Side-chain changes in a minibinder against an SCP2 domain-containing protein

The starting design was an 83-residue helical minibinder that laid its first two helices, and the loop between them, against a largely helical surface of an SCP2 domain-containing protein from Bacillaceae. The structures and binding effects described here, however plausible, were computed and not measured.

Target sequence: MLDVTFFERQIGKSPYLPLYNIPVKPRFSLNDETTLRIDYSEGERNRIVVFKGNPKYLSMMLEGKMKLTTLLRQEMIEFHGTLRQRLKWEAIFYLSSHWEQISAGILIKSVKNV

Starting binder sequence: SLSEEEKEYIEFLEEDKKQDFSFPSSEIALPVLKRMKQYLSDNILSDLDDFSEETREKILDIVESREKKIDEKIKEIEEKLNN

In silico complex, binder last:
Amino acid sequence: MLDVTFFERQIGKSPYLPLYNIPVKPRFSLNDETTLRIDYSEGERNRIVVFKGNPKYLSMMLEGKMKLTTLLRQEMIEFHGTLRQRLKWEAIFYLSSHWEQISAGILIKSVKNV
Amino acid sequence: SLSEEEKEYIEFLEEDKKQDFSFPSSEIALPVLKRMKQYLSDNILSDLDDFSEETREKILDIVESREKKIDEKIKEIEEKLNN
């Protein structure tokens, strides 16, 4: 089951968006349980990518468990956008996938036991 | 000669290599930089067989340069944490 709100929040919190020139929080929407739209438009510049596929594969993509390039090559997902957008979002999915675990690890290191 | 797709891919990696690393704190910067280095290994280098020999050579050069920059930044941050 694909929890779009969870991934929108998780990716929106990650430090990797500014590194890839995405200075806005992306908005995720899911149609027909198979069409994920990510809108990261800024002002008059339209920035939208669309991923179509089974919710299982969309979830694997968003979790960074399978590379977007692999999912596309095996025809498990369709992508609509430019090649630059594909590469950028592939990086973002991989890099952002463990941010919550990374940030929790930072907090744990600041705790001392005597 | 490179295909148009291969040219676009190389341009993307060159732009990624030019990124300045500016982080709000060393505690955020260190895990971010380590994850970015892992990304190069897990995603870019693992797909080299998909490319022509000319493109592979360019990718390897870009990745090596990027890894050096990341390592230099990590070393800088770790030295600051030791003070």

On the binder's first helix, Tyr9 rested on the target's Leu87, and Phe12 lay among the target's Tyr20, Arg84, Leu87 and Lys88. Nearby glutamates paired with the target's Arg84 and Arg86, while the loop reached its Leu19 and Tyr20. The second helix brought Val32, Arg35 and Tyr39 against a stretch of the target that included Tyr16, Tyr94, Leu95 and Trp99. Farther along, the binder's Asp47 and Asp50 formed salt bridges with the target's Lys67 and Arg73. Each variant was built on the current lead, initially this design, and compared with it.

E27I+S46Q, both in the second helix, was expected to leave the strength of the complex about unchanged. The binder's Glu27 had only grazed the target's Ile106, whereas isoleucine settled against it. At position 46, serine had hydrogen-bonded to the target's Lys67, and glutamine found no lasting partner. The binder's Phe23 also picked up the target's Leu19. Nonpolar gains may have offset a polar loss, or none may have mattered much. Neither mutation was kept.

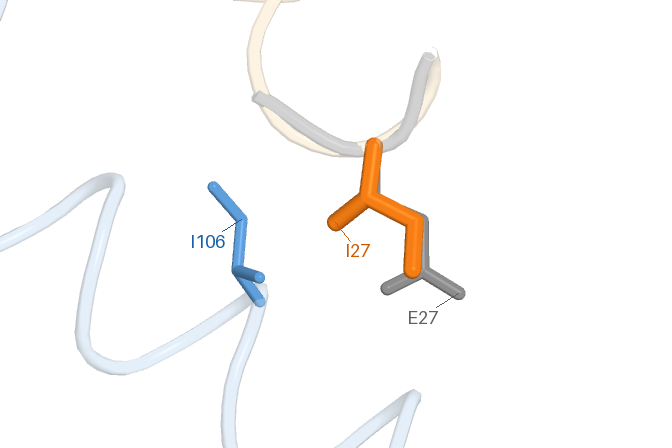
E27I beside the target's Ile106, with the old side chain in gray, the new one in orange and target residues in blue. Throughout, dashed lines are the polar contacts of just the one model drawn; the description keeps to bonds found in a majority of the models.

Swapping in Q19I, in the loop, gave a binder predicted to be stronger. Glutamine had touched the target's Leu19 and hydrogen-bonded to its backbone. Isoleucine gave up that bond but lay against both Leu19 and Tyr20, while elsewhere the binder's Glu8 lost its salt bridge to the target's Arg84. A branched hydrocarbon plausibly suited this leucine and aromatic ring better than an amide did, since it can cover them without removing polar atoms from water. This variant became the current lead.

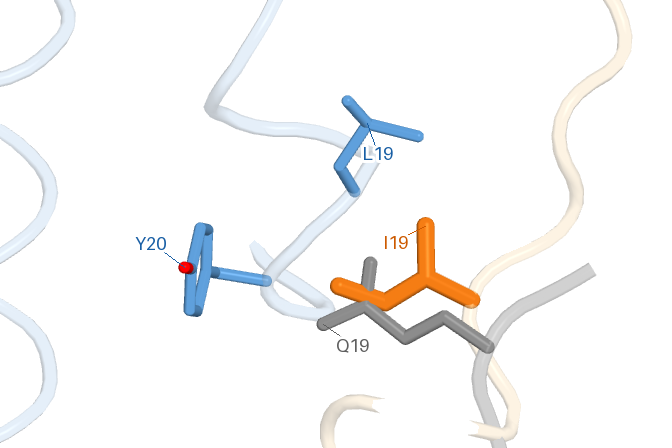
Q19I with the target's Leu19 and Tyr20.

The Y9M change, in the first helix, was computed to be neutral for binding. Methionine leaned on the target's Leu87 as tyrosine had, suggesting that a flexible nonpolar chain could serve here as well as a ring. Salt bridges appeared from the binder's Glu5 and Glu8 to the target's Arg86 and Arg84, respectively, without evident benefit. Tyr9 stayed.

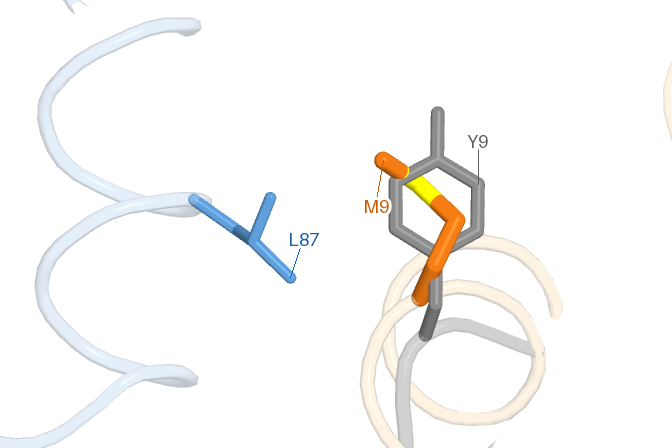
Y9M with the target's Leu87.

The D20E variant probably bound about as well as the current lead, according to the prediction. The aspartate in the binder's loop had merely brushed the target's Leu19, and the longer glutamate made no persistent contact. The binder's Phe21 met Leu19 and its Glu8 paired with the target's Arg84, but the mutation itself kept the same charge at a position with little to touch. It was not retained.

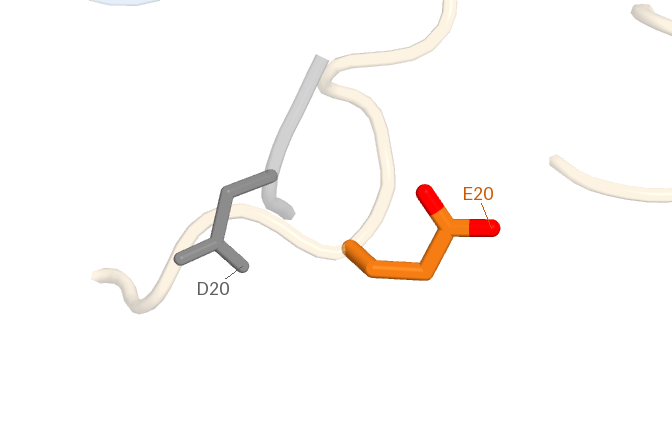
D20E, with no target residue near enough to be drawn.

The predicted effect of R35N on binding was a reduction. From the second helix, arginine had stretched along the target's Tyr16, Tyr94, Leu95 and His98, hydrogen-bonding to Ser97, His98 and the backbone of Tyr94. Asparagine bonded instead to Tyr16 and the backbone of Leu95, and lay against His98 alone. Elsewhere, the backbone of the binder's Val32 gained a bond to Tyr16, while its Phe12 and Asp42 lost packing against the target's Arg84 and Tyr94. The short amide apparently left too much nonpolar surface uncovered for its new bonds to compensate. Arg35 was kept.

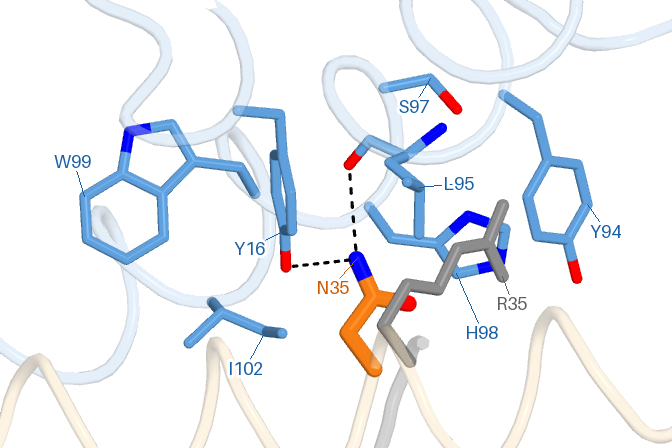
R35N among the target's Tyr16, Tyr94, Leu95, Ser97, His98, Trp99 and Ile102.

Relative to the current lead, N43V strengthened the modelled association. Asparagine at this second-helix position had touched the target's Lys67 and Tyr94, with a backbone hydrogen bond to Lys67. Valine lacked that bond but retained both neighbors and added the target's Glu90. Lysine and glutamate carry hydrocarbon segments beneath their charged tips, and together with the tyrosine ring these may have formed a good seat for a small nonpolar side chain. N43V joined Q19I in the current lead.

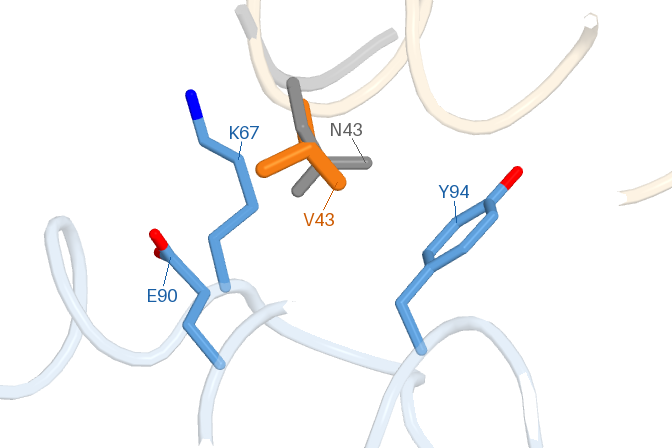
N43V with the target's Lys67, Glu90 and Tyr94.

E11Q, in the first helix, was expected to make no real difference to the complex. In this lead the binder's Glu11 only skimmed the target's Arg84, and glutamine did the same. With no firm salt bridge to lose, removing the charge seemed to cost little. The mutation was set aside.

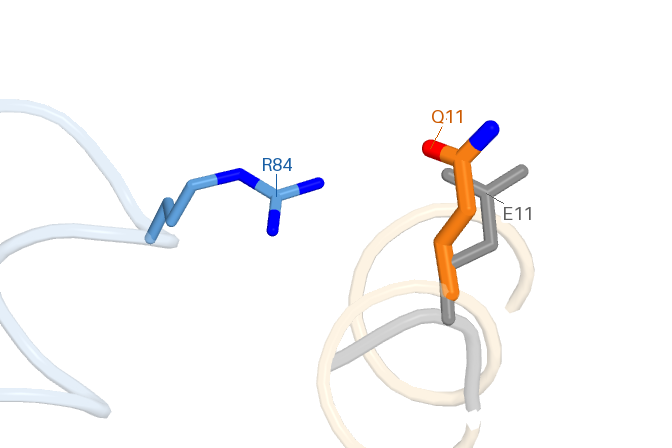
E11Q with the target's Arg84.

With R35Y swapped in, the binder ended up weaker in the prediction. Tyrosine kept contact with the target's Tyr94 and Leu95, and both touched and hydrogen-bonded to His98. It lost arginine's contact with Tyr16, however, along with the bonds to Ser97 and the Tyr94 backbone. Bulk alone was evidently insufficient, perhaps because a rigid ring could not follow the surface as a flexible chain did. Arg35 again remained.

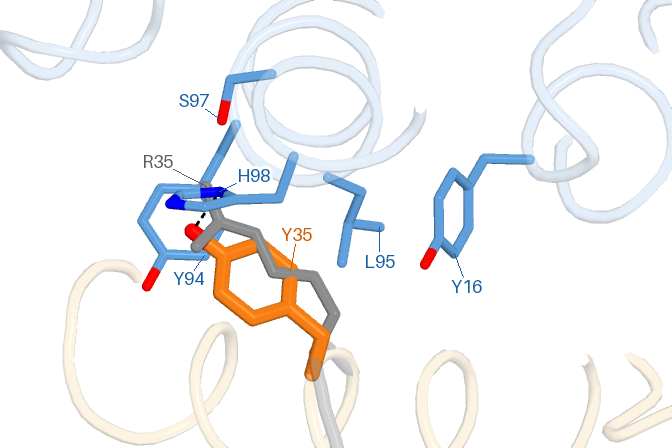
R35Y among the target's Tyr16, Tyr94, Leu95, Ser97 and His98.

The P31A+D50L change, both parts in the second helix, was predicted to help binding. Pro31 had rested on the target's Ile102, whereas alanine came only lightly against its Tyr16, Ile102 and Ile106. At position 50, leucine replaced the salt bridge to the target's Arg73 with packing against that same residue. Alanine may have allowed a more regular helix, and leucine may have gained more by covering the arginine's chain than aspartate did from an ion pair. Neither was tried alone, so the credit could not be divided. Both entered the current lead.

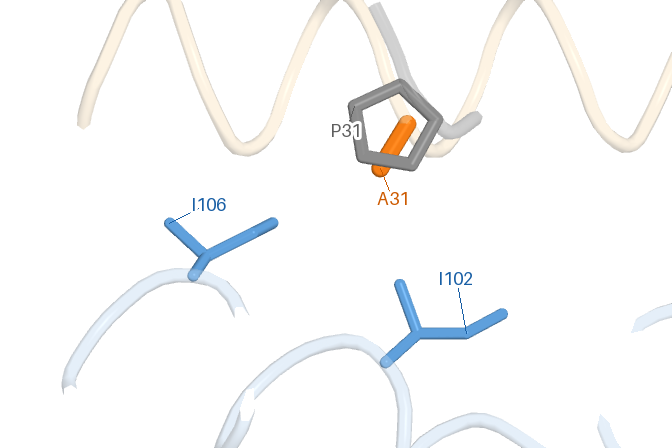
P31A with the target's Ile102 and Ile106.

The D16V+D47Q variant was computed to be a poorer binder. In the loop, Asp16 had no consistent partner in this lead, and valine reached the target's Tyr20. In the second helix, Asp47 had paired with the target's Lys67 while lying near the like charge of its Glu90. Glutamine removed both the attraction and the repulsion and hydrogen-bonded to the target's Thr69. Contacts gained by the binder's Phe12, Ile19 and Asp42 did not rescue the variant. The lost salt bridge was a possible cause, but so was an altered loop, and both mutations were dropped.

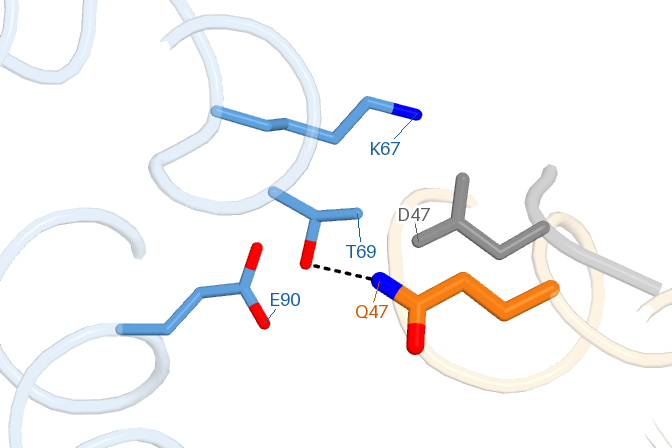
D47Q with the target's Lys67, Thr69 and Glu90.

The modelled effect of Q38R, in the second helix, was neutral. Glutamine had lain against the target's Tyr94, which arginine hardly reached, and the distant Glu5 of the binder regained its salt bridge to the target's Arg86. The glutamine's contact therefore seemed a modest contributor. Gln38 stayed.

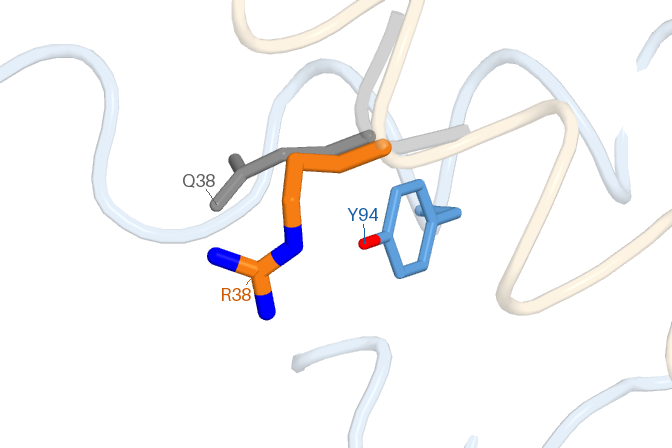
Q38R with the target's Tyr94.

Relative to the current lead, R35T did not appreciably alter the predicted association. Threonine surrendered arginine's hydrogen bonds and its contacts with the target's Tyr16 and Tyr94, but nestled against Leu95, His98, Trp99 and Ile102. The binder's Ala31 gained the target's Ile102 and Ser103, and its Val32 backbone bonded to Tyr16, though its Ile28 left Trp99. This alternative packing may have supplied the compensation that asparagine and tyrosine lacked. Those had been tried with Pro31 still present, so the comparison was imperfect. The lead was unchanged.

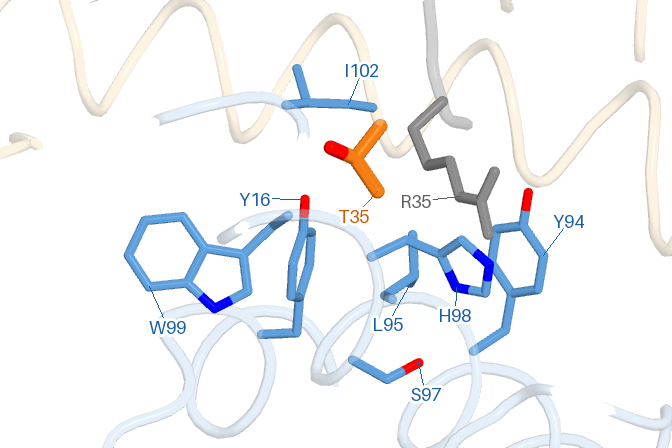
R35T among the target's Tyr16, Tyr94, Leu95, Ser97, His98, Trp99 and Ile102.

Y39H, in the second helix, was expected to leave the complex about as stable as before. Histidine occupied tyrosine's place against the target's Ala91, Tyr94 and Leu95, so a smaller ring appeared adequate. The binder's Phe21 lost the target's Leu19, and its Arg35 lost the bond to Ser97, without a clear penalty. Tyr39 was retained.

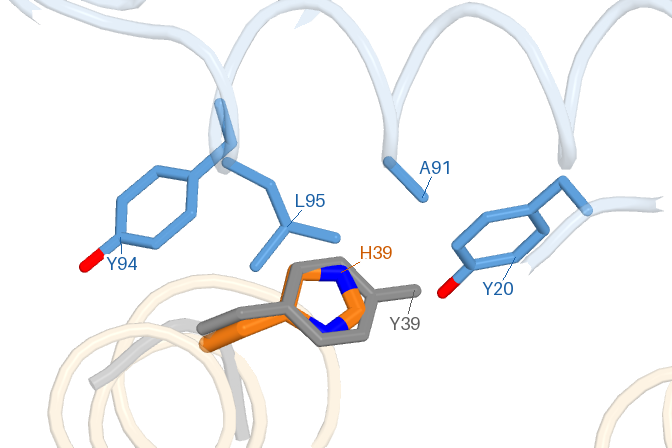
Y39H with the target's Tyr20, Ala91, Tyr94 and Leu95.

Swapping E11Q+F12M into the first helix produced a binder predicted to be far weaker. Glu11 formed a salt bridge with the target's Arg84 in this lead, which glutamine reduced to a glancing contact. Phe12 had fitted among the target's Tyr20, Leu87 and Lys88, whereas methionine touched Arg84 and Leu87 and left Tyr20 and Lys88. The earlier neutrality of E11Q pointed toward the missing aromatic ring as the main cause. That inference was uncertain, because Glu11 had then had no salt bridge to lose. Neither mutation was carried forward.

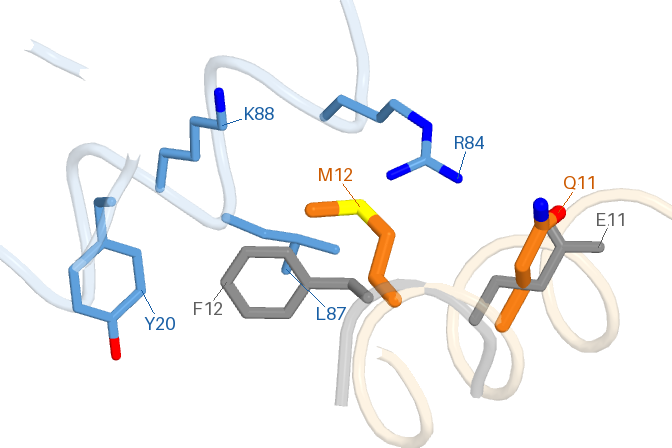
E11Q+F12M with the target's Tyr20, Arg84, Leu87 and Lys88.

The F21H change, in the loop, was neutral for computed binding. Both rings lay against the target's Leu19, suggesting that this contact tolerated a smaller, more polar partner. Phe21 stayed.

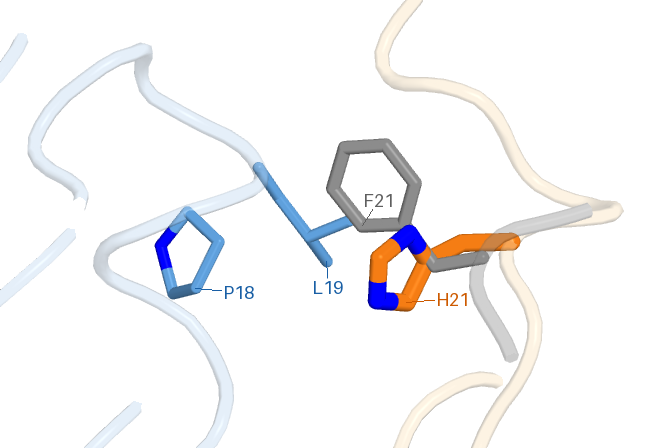
F21H with the target's Pro18 and Leu19.

The E15D variant, also in the loop, was predicted to bind about equally well. Glutamate had paired with the target's Arg84, and the shorter aspartate held no regular contact. The binder's Glu11 lost its bridge to Arg84 too, and Lys18 gained the target's Leu19 as Met36 lost it. That these losses cost so little suggested that ion pairs with Arg84 were dispensable, adding to the suspicion that losing Phe12 had caused the earlier large drop. Glu15 remained.

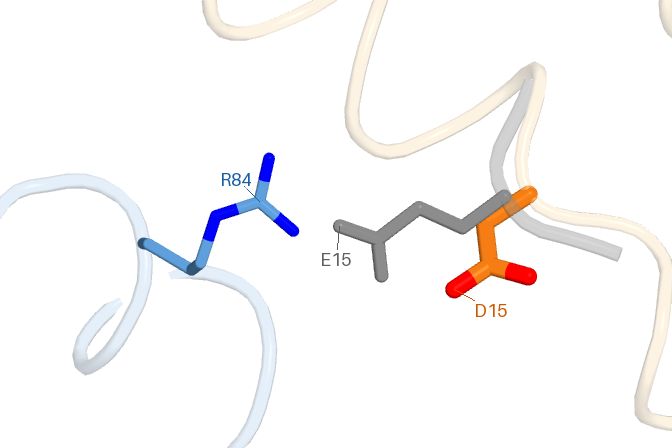
E15D with the target's Arg84.

The best design overall carried Q19I+P31A+N43V+D50L. It was predicted to bind far better than the starting design, and its interface was modelled with confidence.

Final binder sequence: SLSEEEKEYIEFLEEDKKIDFSFPSSEIALAVLKRMKQYLSDVILSDLDLFSEETREKILDIVESREKKIDEKIKEIEEKLNN

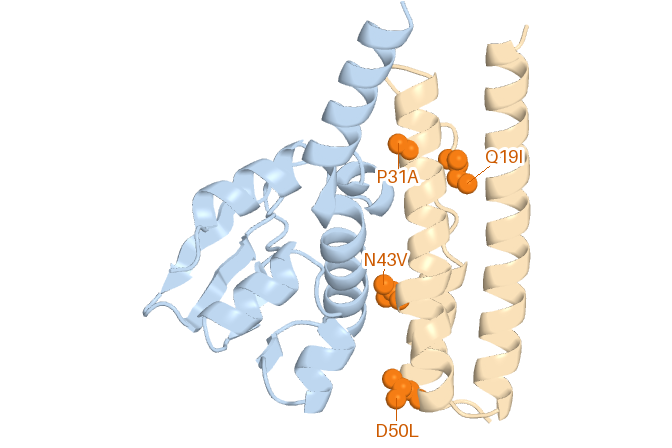
The final complex, with the target in pale blue, the binder in pale orange and the side chains that differ from the start as orange spheres.

The predictions favored nonpolar side chains in several places where the binder had begun with polar ones. Isoleucine was preferred at binder position 19, near the target's Leu19 and Tyr20, although its direct contacts did not persist in the final model. Valine was preferred at 43, against the target's Lys67, Glu90 and Tyr94. Leucine at 50, on the target's Arg73, was favored together with alanine at 31.

The rest of the modelled interface centered on the binder's Phe12, against the target's Tyr20, Leu87 and Lys88, and on Val32, Arg35 and Tyr39, along the target's Tyr16, Tyr94, Leu95 and Trp99. Position 35 accepted arginine or threonine, position 39 tyrosine or histidine, and position 9 tyrosine or methionine, while Val32 was never varied. The predictions disfavored asparagine or tyrosine at 35, the combination D16V+D47Q and especially E11Q+F12M, which argued for keeping an aromatic ring at 12 and, more tentatively, an acid at 47 facing the target's Lys67. Adjusting the acids around the target's Arg84 offered no predicted gain.